# Mutations in a nanobody against a Hymenobacter lipocalin

The target was a lipocalin family protein from an unclassified Hymenobacter.

Target sequence: MKLLYASLLLCSISACKPDKDAGPAIIVGRWQLTSVECYCVPSPTPNVAVEFKADGSVVFYKDNKEEARGTYAFTTGKTPCSPNDVPVLELKTSSAFPSGSPAYTIKPSELVIDYGLCVDLFRMTYRRD

Starting nanobody, numbered sequentially along the chain: QVQLVETGGGLVQPGGSLKLSCAASGSLSSMQVLGWYRQAPGKQRELVATMIGSFYTTSEDSVKGRFTISRDNAKNTVYLQMNSLKPEDTAVYYCNAITVKDYPTYYWGQGTQVTVSS

Co-folded model of the target and the binder:
């Protein structure tokens, strides 16, 4: 009753809550790699982009050529940096791009994928194309 | 459990080349960080080169321009191409891989001896 007219108004302005288990819908699109942090000697950031598609597929580009593809899903799990289950981005690829279930942070124009910088792995930061 | 086995070490004259191989029992795509380390007699093990996926590689300044890390996913093997070898490169070379499921797991090979001697 109280929700009927308010819910309809919110839905008409795309303020409806996303589907459960859908994860952050704003990940869909193309993201350009801006930094790689690791326990290693610094090196120039390569020209790498990642594209998340609404159908659950993901494509990786290097030097504007497709380098790898796979699937992604939002789930929960432990990371090297968290003793408790946290939201993770599950990545399954068929080639050289790292698979796994890293933690993530998504903002409208910034995507951070952290494989475990706290334990000498690496963290990748992207900006939206 | 992943096993790493290095091959390709040996005795070489200064200025020579060697290519080290590291065969992995598990898929390389599940190994987030691949690396080569070396340990000379009486010294601490030191990082030589690192690879993240197939798109990001680094090498230590002492070997930059001379050593190149690479991988062949079809053969499940990582390589270290060593050119312009110097006596100071004499060491046992170790392959290293880091995988992550719940926490990082570090894998090391047994090592292969490289001796650069005139």

All structures and binding effects here were computed and would need confirmation by experiment.

## Design 1: F55W/Y56W/Y103L

The predicted effect of F55W/Y56W/Y103L was that binding became weaker than in the starting nanobody. In the binder's CDR2 loop, Phe55 had rested against target Val48, Lys62, Phe97 and Met124. The larger Trp55 reached Glu67 and hydrogen-bonded to the Phe97 backbone, but left Met124. Binder positions 56 and 57 both lost their hydrogen bonds to target Ser43, which may have outweighed that gain.

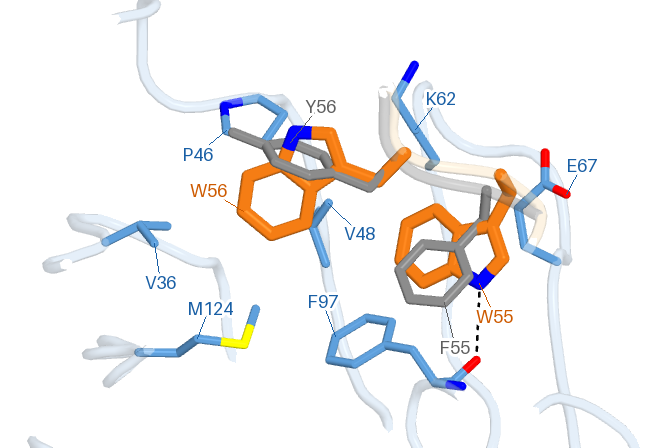
F55W/Y56W near target Val36, Pro46 and Phe97, overlaid in the new pose, with old side chains gray, new ones orange and target residues blue. Only one of the repeated predictions is pictured each time, with dashes for its possible hydrogen bonds; some don't hold up in repeat predictions, and the text doesn't count them.

## Design 2: T50E/I52V/F55D/P104A

T50E/I52V/F55D/P104A left the nanobody a far weaker predicted binder, with no reliable placement on the target. Binder Ile52, which had touched target Cys38 and Phe122, became smaller, and a carboxylate replaced the Phe55 ring. Burying charge in that largely nonpolar site was probably costly, although no mutation was tested alone.

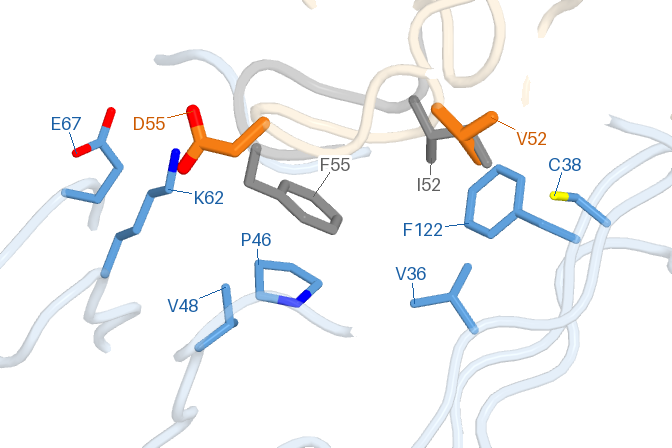
F55D/I52V laid onto the earlier pose, near target Cys38, Val48, Lys62 and Phe122.

## Design 3: Y106W

Predicted affinity for the Y106W variant went down sharply. Tyr106, in the binder's CDR3, had hydrogen-bonded to the backbone of target Val119. Tryptophan, which lacks the hydroxyl, merely lay against that residue. The CDR2 bonds to target Ser43 also disappeared, suggesting that this single mutation disturbed the seating of the whole binder.

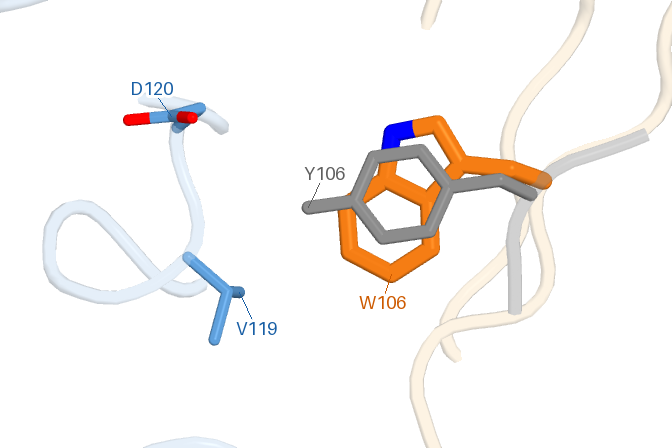
Y106W beside target Val119 and Asp120.

## Design 4: G53K/Y56R/T57K

What G53K/Y56R/T57K produced was much weaker predicted binding. Binder Tyr56 had lain against target Val36, Ser43 and Pro46, while the Thr57 backbone bonded to Ser43. The variant gave no dependable structure, but clustered positive charges plausibly suited this uncharged surface poorly.

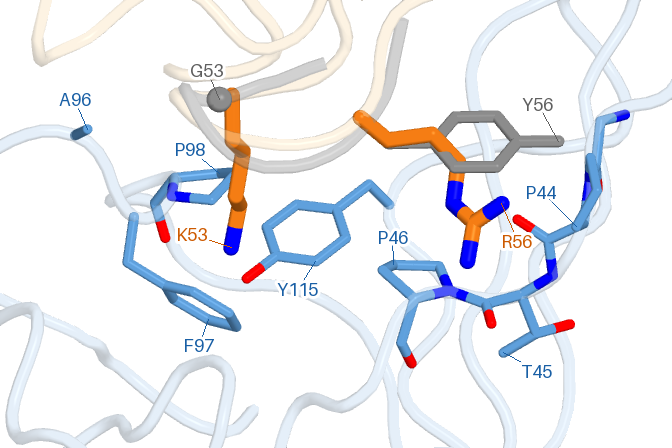
Y56R/G53K laid onto the earlier pose, near target Ser43, Pro46, Phe97 and Pro98.

## Design 5: Y56D/I98V/P104Y

Y56D/I98V/P104Y was expected to weaken binding greatly, and the variant's position on the target was uncertain. Aspartate offered little to replace the broad ring of binder Tyr56. A bulky tyrosine may also have fitted badly where binder Pro104 had met target Pro80 and Val119.

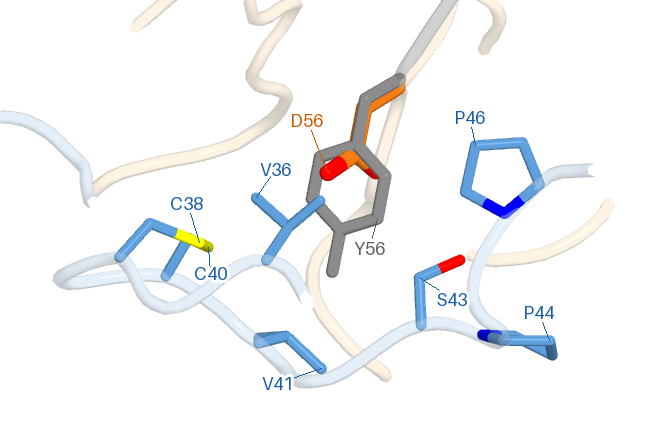
Y56D laid onto the earlier pose, near target Val36, Ser43 and Pro46.

## Design 6: Q32F/Y56N/K101S/Y103H

For Q32F/Y56N/K101S/Y103H, the direction of predicted binding was steeply downward. No trustworthy complex emerged. Binder Lys101 and Tyr103 had made little contact, so the likelier causes were losing the Tyr56 ring or replacing Gln32, which had bonded to the backbone of target Ser99.

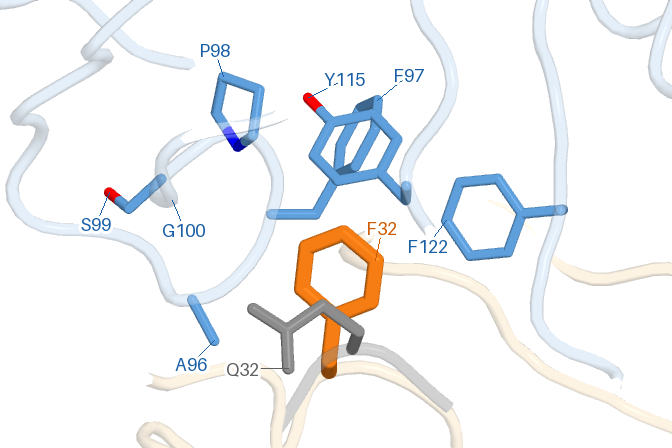
Q32F near target Ser99, Tyr115 and Phe122.

## Design 7: S54Y/F55W/Y56H/D102P

The expected effect of S54Y/F55W/Y56H/D102P was that binding became far weaker. Both aromatic residues of the binder's CDR2 changed shape, and proline may have constrained CDR3. Without a credible pose, the cause remained unresolved. The starting nanobody was still the running best.

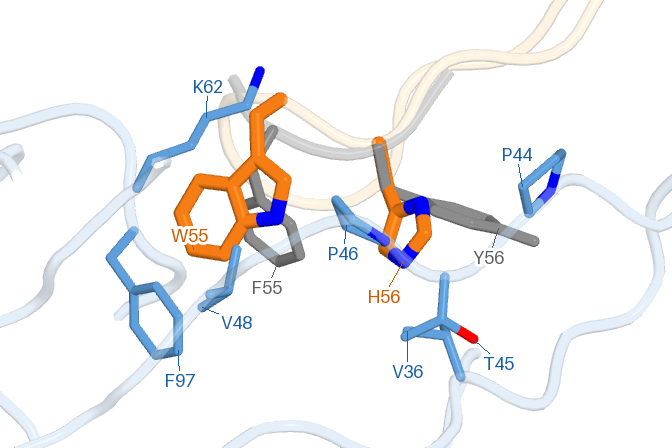
F55W/Y56H laid onto the earlier pose, near target Val36, Pro46, Val48 and Phe97.

## Design 8: G53L/T58S/Y106R

G53L/T58S/Y106R left the nanobody a stronger predicted binder. Where binder Gly53 had made no steady contact, Leu53 reached target Pro98, Phe122 and Met124. Binder Ser58 exchanged threonine's packing for a hydrogen bond to the backbone of target Val41, and Arg106 formed a salt bridge with target Asp120. Covering more hydrophobic surface probably helped, though the polar contacts could have shared the credit. All three mutations were carried forward.

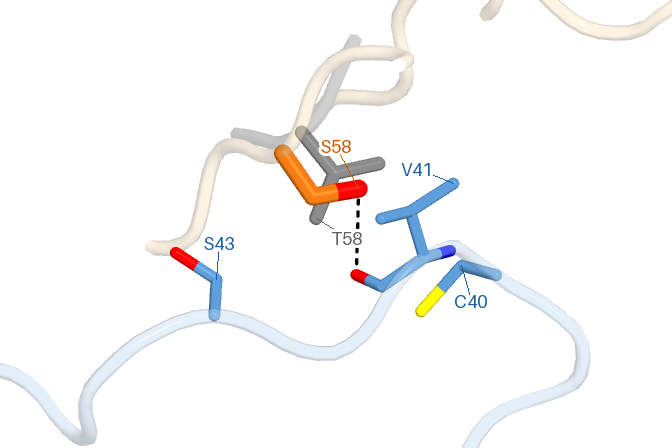
T58S beside target Cys40, Val41 and Ser43.

## Design 9: V33I/L53I/F55W

Predicted affinity for V33I/L53I/F55W fell far below that of the new running best. Binder Ile33 kept valine's partners, but Ile53 lost target Phe122 and Met124, and Trp55 again left Met124. Isoleucine branches closer to the backbone than leucine and may have been unable to reach as deeply. New hydrogen bonds to the backbone of target Ala96 evidently did not compensate.

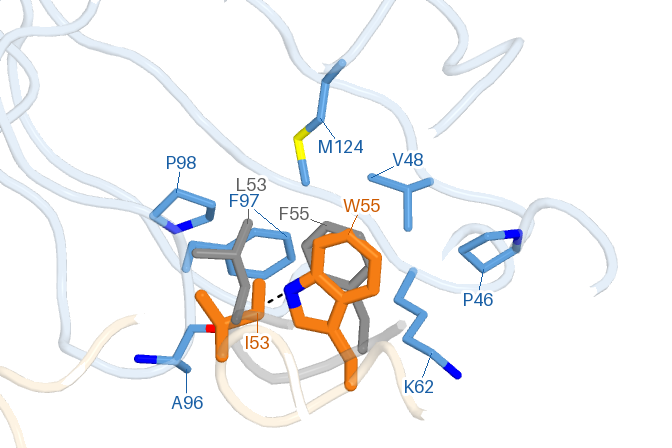
F55W/L53I near target Ala96, Phe97, Pro98 and Met124.

## Design 10: P104V

What P104V produced was tighter predicted binding. Binder Val104 kept proline's contacts with target Pro80 and Leu121 but lost Val119, so local packing did not explain the gain. Elsewhere, binder Ser29 formed a backbone hydrogen bond with target Ser99, and binder Gln32 and Leu53 reached target Tyr115. Removing the rigid proline ring may have let the loops settle differently. This design became the running best.

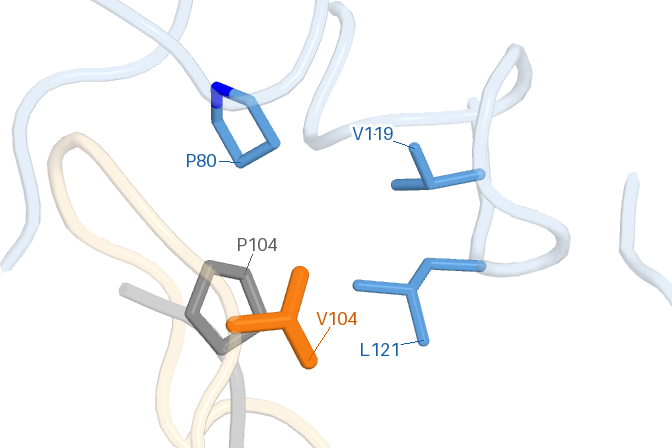
P104V beside target Pro80, Val119 and Leu121.

## Design 11: Q32I/L53G/S58N/D102G

Q32I/L53G/S58N/D102G was expected to weaken binding. Binder Gly53 gave up leucine's contacts with target Pro98, Tyr115, Phe122 and Met124, and the nanobody shifted. Binder Ile32 retained glutamine's packing but lost its bond to target Ser99. The vacated hydrophobic patch seemed the likeliest cause.

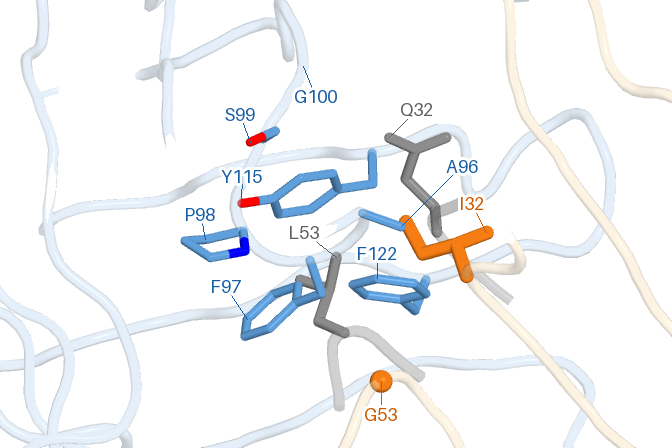
Q32I/L53G near target Pro98, Ser99, Tyr115 and Phe122.

## Design 12: V33T/I98V/V100T

For V33T/I98V/V100T, predicted binding moved in no clear direction. Binder Thr33 still touched target Phe122, and Val98 still touched target Leu121, while binder Thr100 kept target Pro80 but lost Leu121. Threonine resembles valine in shape, which may explain the tolerance. The running best was unchanged.

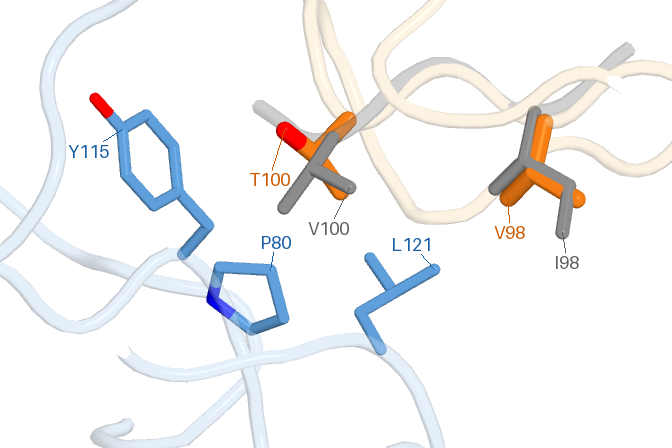
V100T/I98V near target Pro80, Tyr115 and Leu121.

## Design 13: T50D/I98L/R106H

The effect of T50D/I98L/R106H was much weaker predicted binding, and no reliable pose was found. In the running best, binder Thr50 only grazed target Cys40, and Arg106 no longer held its salt bridge. Lost contacts therefore explained little, although charge at binder position 50 or altered branching at 98 may have interfered.

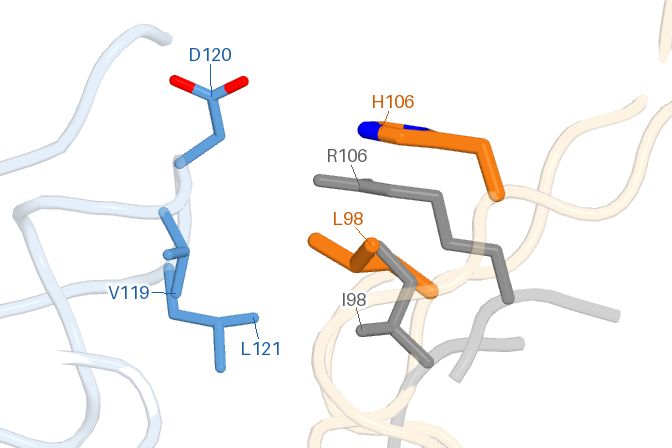
I98L/R106H near target Val119, Asp120 and Leu121.

## Design 14: L28I/V33I/L53G/V104P

L28I/V33I/L53G/V104P left the nanobody a weaker predicted binder. It reversed the favorable P104V mutation and again removed the Leu53 side chain. The binder moved, and its Gln32 lost target Tyr115 and Phe122. Added contact between binder Ile33 and target Leu121 was apparently too little to offset this.

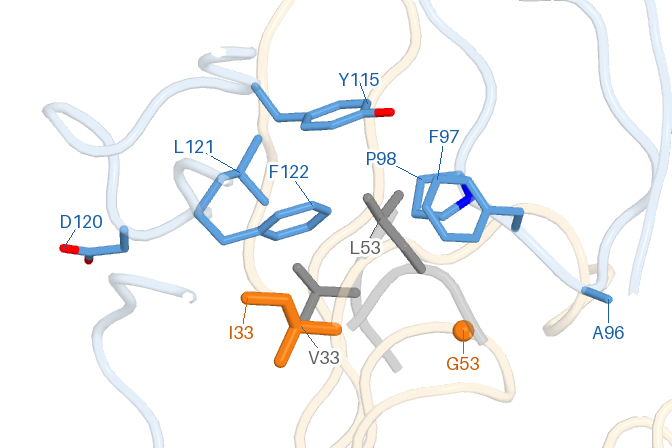
L53G/V33I near target Pro98, Tyr115, Leu121 and Phe122.

## Design 15: I52L/L53I/S54A

Predicted affinity for the I52L/L53I/S54A variant dropped steeply. Binder Leu52 kept isoleucine's partners, but Ile53 lost target Pro98, Tyr115 and Met124, and Ala54 lacked serine's bond to the backbone of target Ala96. As in design 9, the result suggested that shape mattered at binder position 53 as well as hydrophobicity.

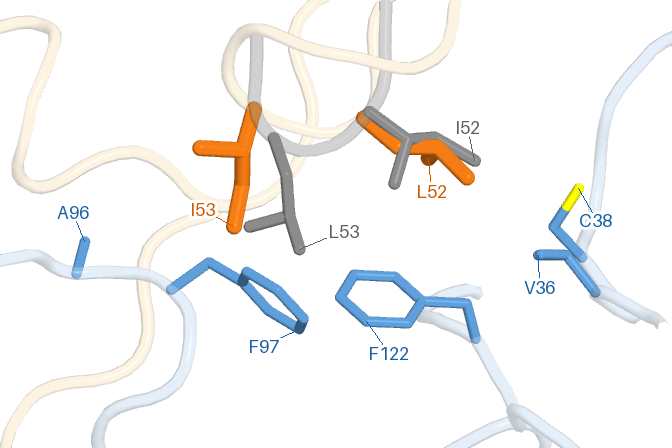
L53I/I52L near target Cys38, Phe97 and Phe122, with the old binder laid onto the new pose.

## Design 16: S29N/T50S/I52A/Y103G

What S29N/T50S/I52A/Y103G produced was far weaker computed binding, with no well-defined complex. Alanine was probably too short to replace binder Ile52 against target Cys38 and Phe122. Glycine may also have loosened CDR3, but these effects could not be separated.

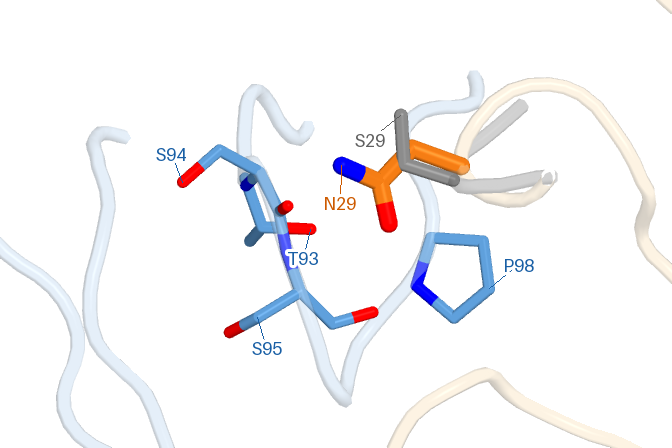
S29N laid onto the earlier pose, near target Ser94, Ser95 and Pro98.

## Design 17: S29Y/F55M/T57H/D102Y

S29Y/F55M/T57H/D102Y was expected to weaken binding severely. Binder Met55 lost the contacts that phenylalanine had made with target Leu33, Phe60 and Met124, suggesting that a flexible chain filled this site less well than a flat ring. The backbone bonds from binder positions 29 and 57 to target Ser99 and Ser43, respectively, also vanished.

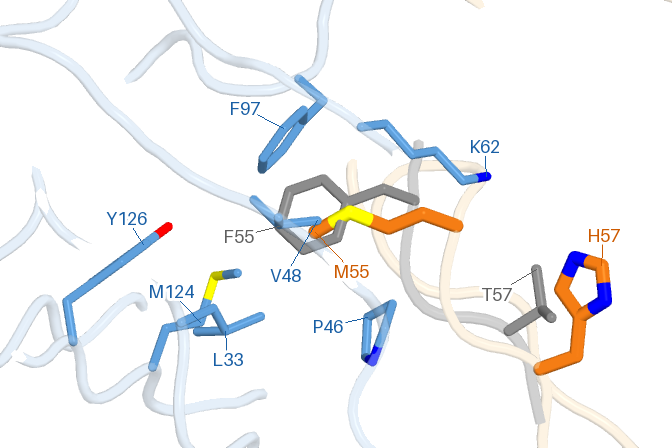
F55M/T57H with target Leu33, Val48, Phe97 and Met124.

## Design 18: Q32L/V33T/I98V/T105Q

For Q32L/V33T/I98V/T105Q, the direction of predicted binding was upward. Binder Leu32 gave up the bond to target Ser99 but set a nonpolar side chain against target Tyr115 and Phe122. Binder Leu47 and Thr50 also gained contact with target Cys40. V33T/I98V had been part of a neutral design and Gln105 made no steady contact, so Q32L was a plausible but unproven source of the gain. All four mutations were kept.

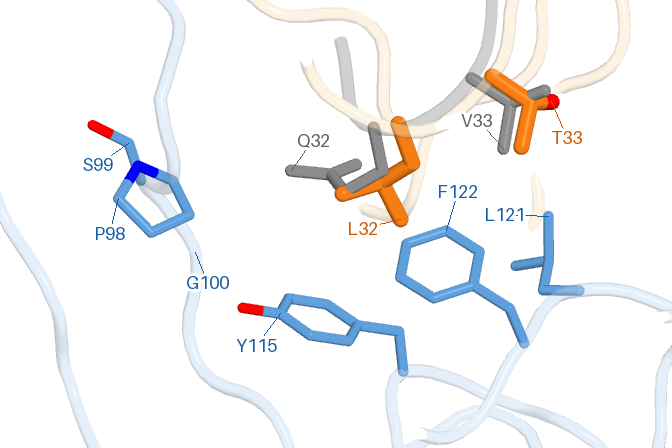
Q32L/V33T near target Ser99, Tyr115 and Phe122.

## What the predictions favored

Design 18 was the overall best, with far stronger predicted binding than the start and a confidently modelled interface. It carried Q32L/V33T/G53L/T58S/I98V/P104V/T105Q/Y106R.

Final sequence: QVQLVETGGGLVQPGGSLKLSCAASGSLSSMLTLGWYRQAPGKQRELVATMILSFYTSSEDSVKGRFTISRDNAKNTVYLQMNSLKPEDTAVYYCNAVTVKDYVQRYWGQGTQVTVSS

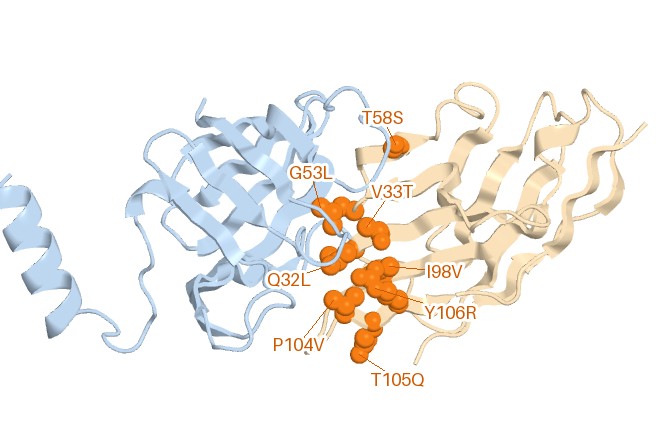
The final complex, with the target pale blue, the binder pale orange and side chains that differ from the start as orange spheres.

The predictions favored a closely fitted, hydrophobic CDR2. Binder Ile52 lay against target Cys38 and Phe122, Leu53 covered the target patch around Pro98, Tyr115 and Met124, and Phe55 sat among target Leu33, Val48 and Phe97. Beside this core, binder Tyr56, the Thr57 backbone and Ser58 hydrogen-bonded to the target loop bearing Val41 and Ser43.

In the binder's other loops, the favored residues were leucine at 32 against the target's aromatic rings, and small branched side chains at 33, 98, 100 and 104. Position 106 accepted tyrosine or arginine, each able to bond to the backbone of target Val119.

The clearest thing to avoid was tryptophan at binder position 106. On the less direct evidence of combined mutations, the predictions also disfavored replacing Phe55 or Tyr56, even with other aromatics, placing glycine or isoleucine at 53, shrinking Ile52, and adding charge to CDR2.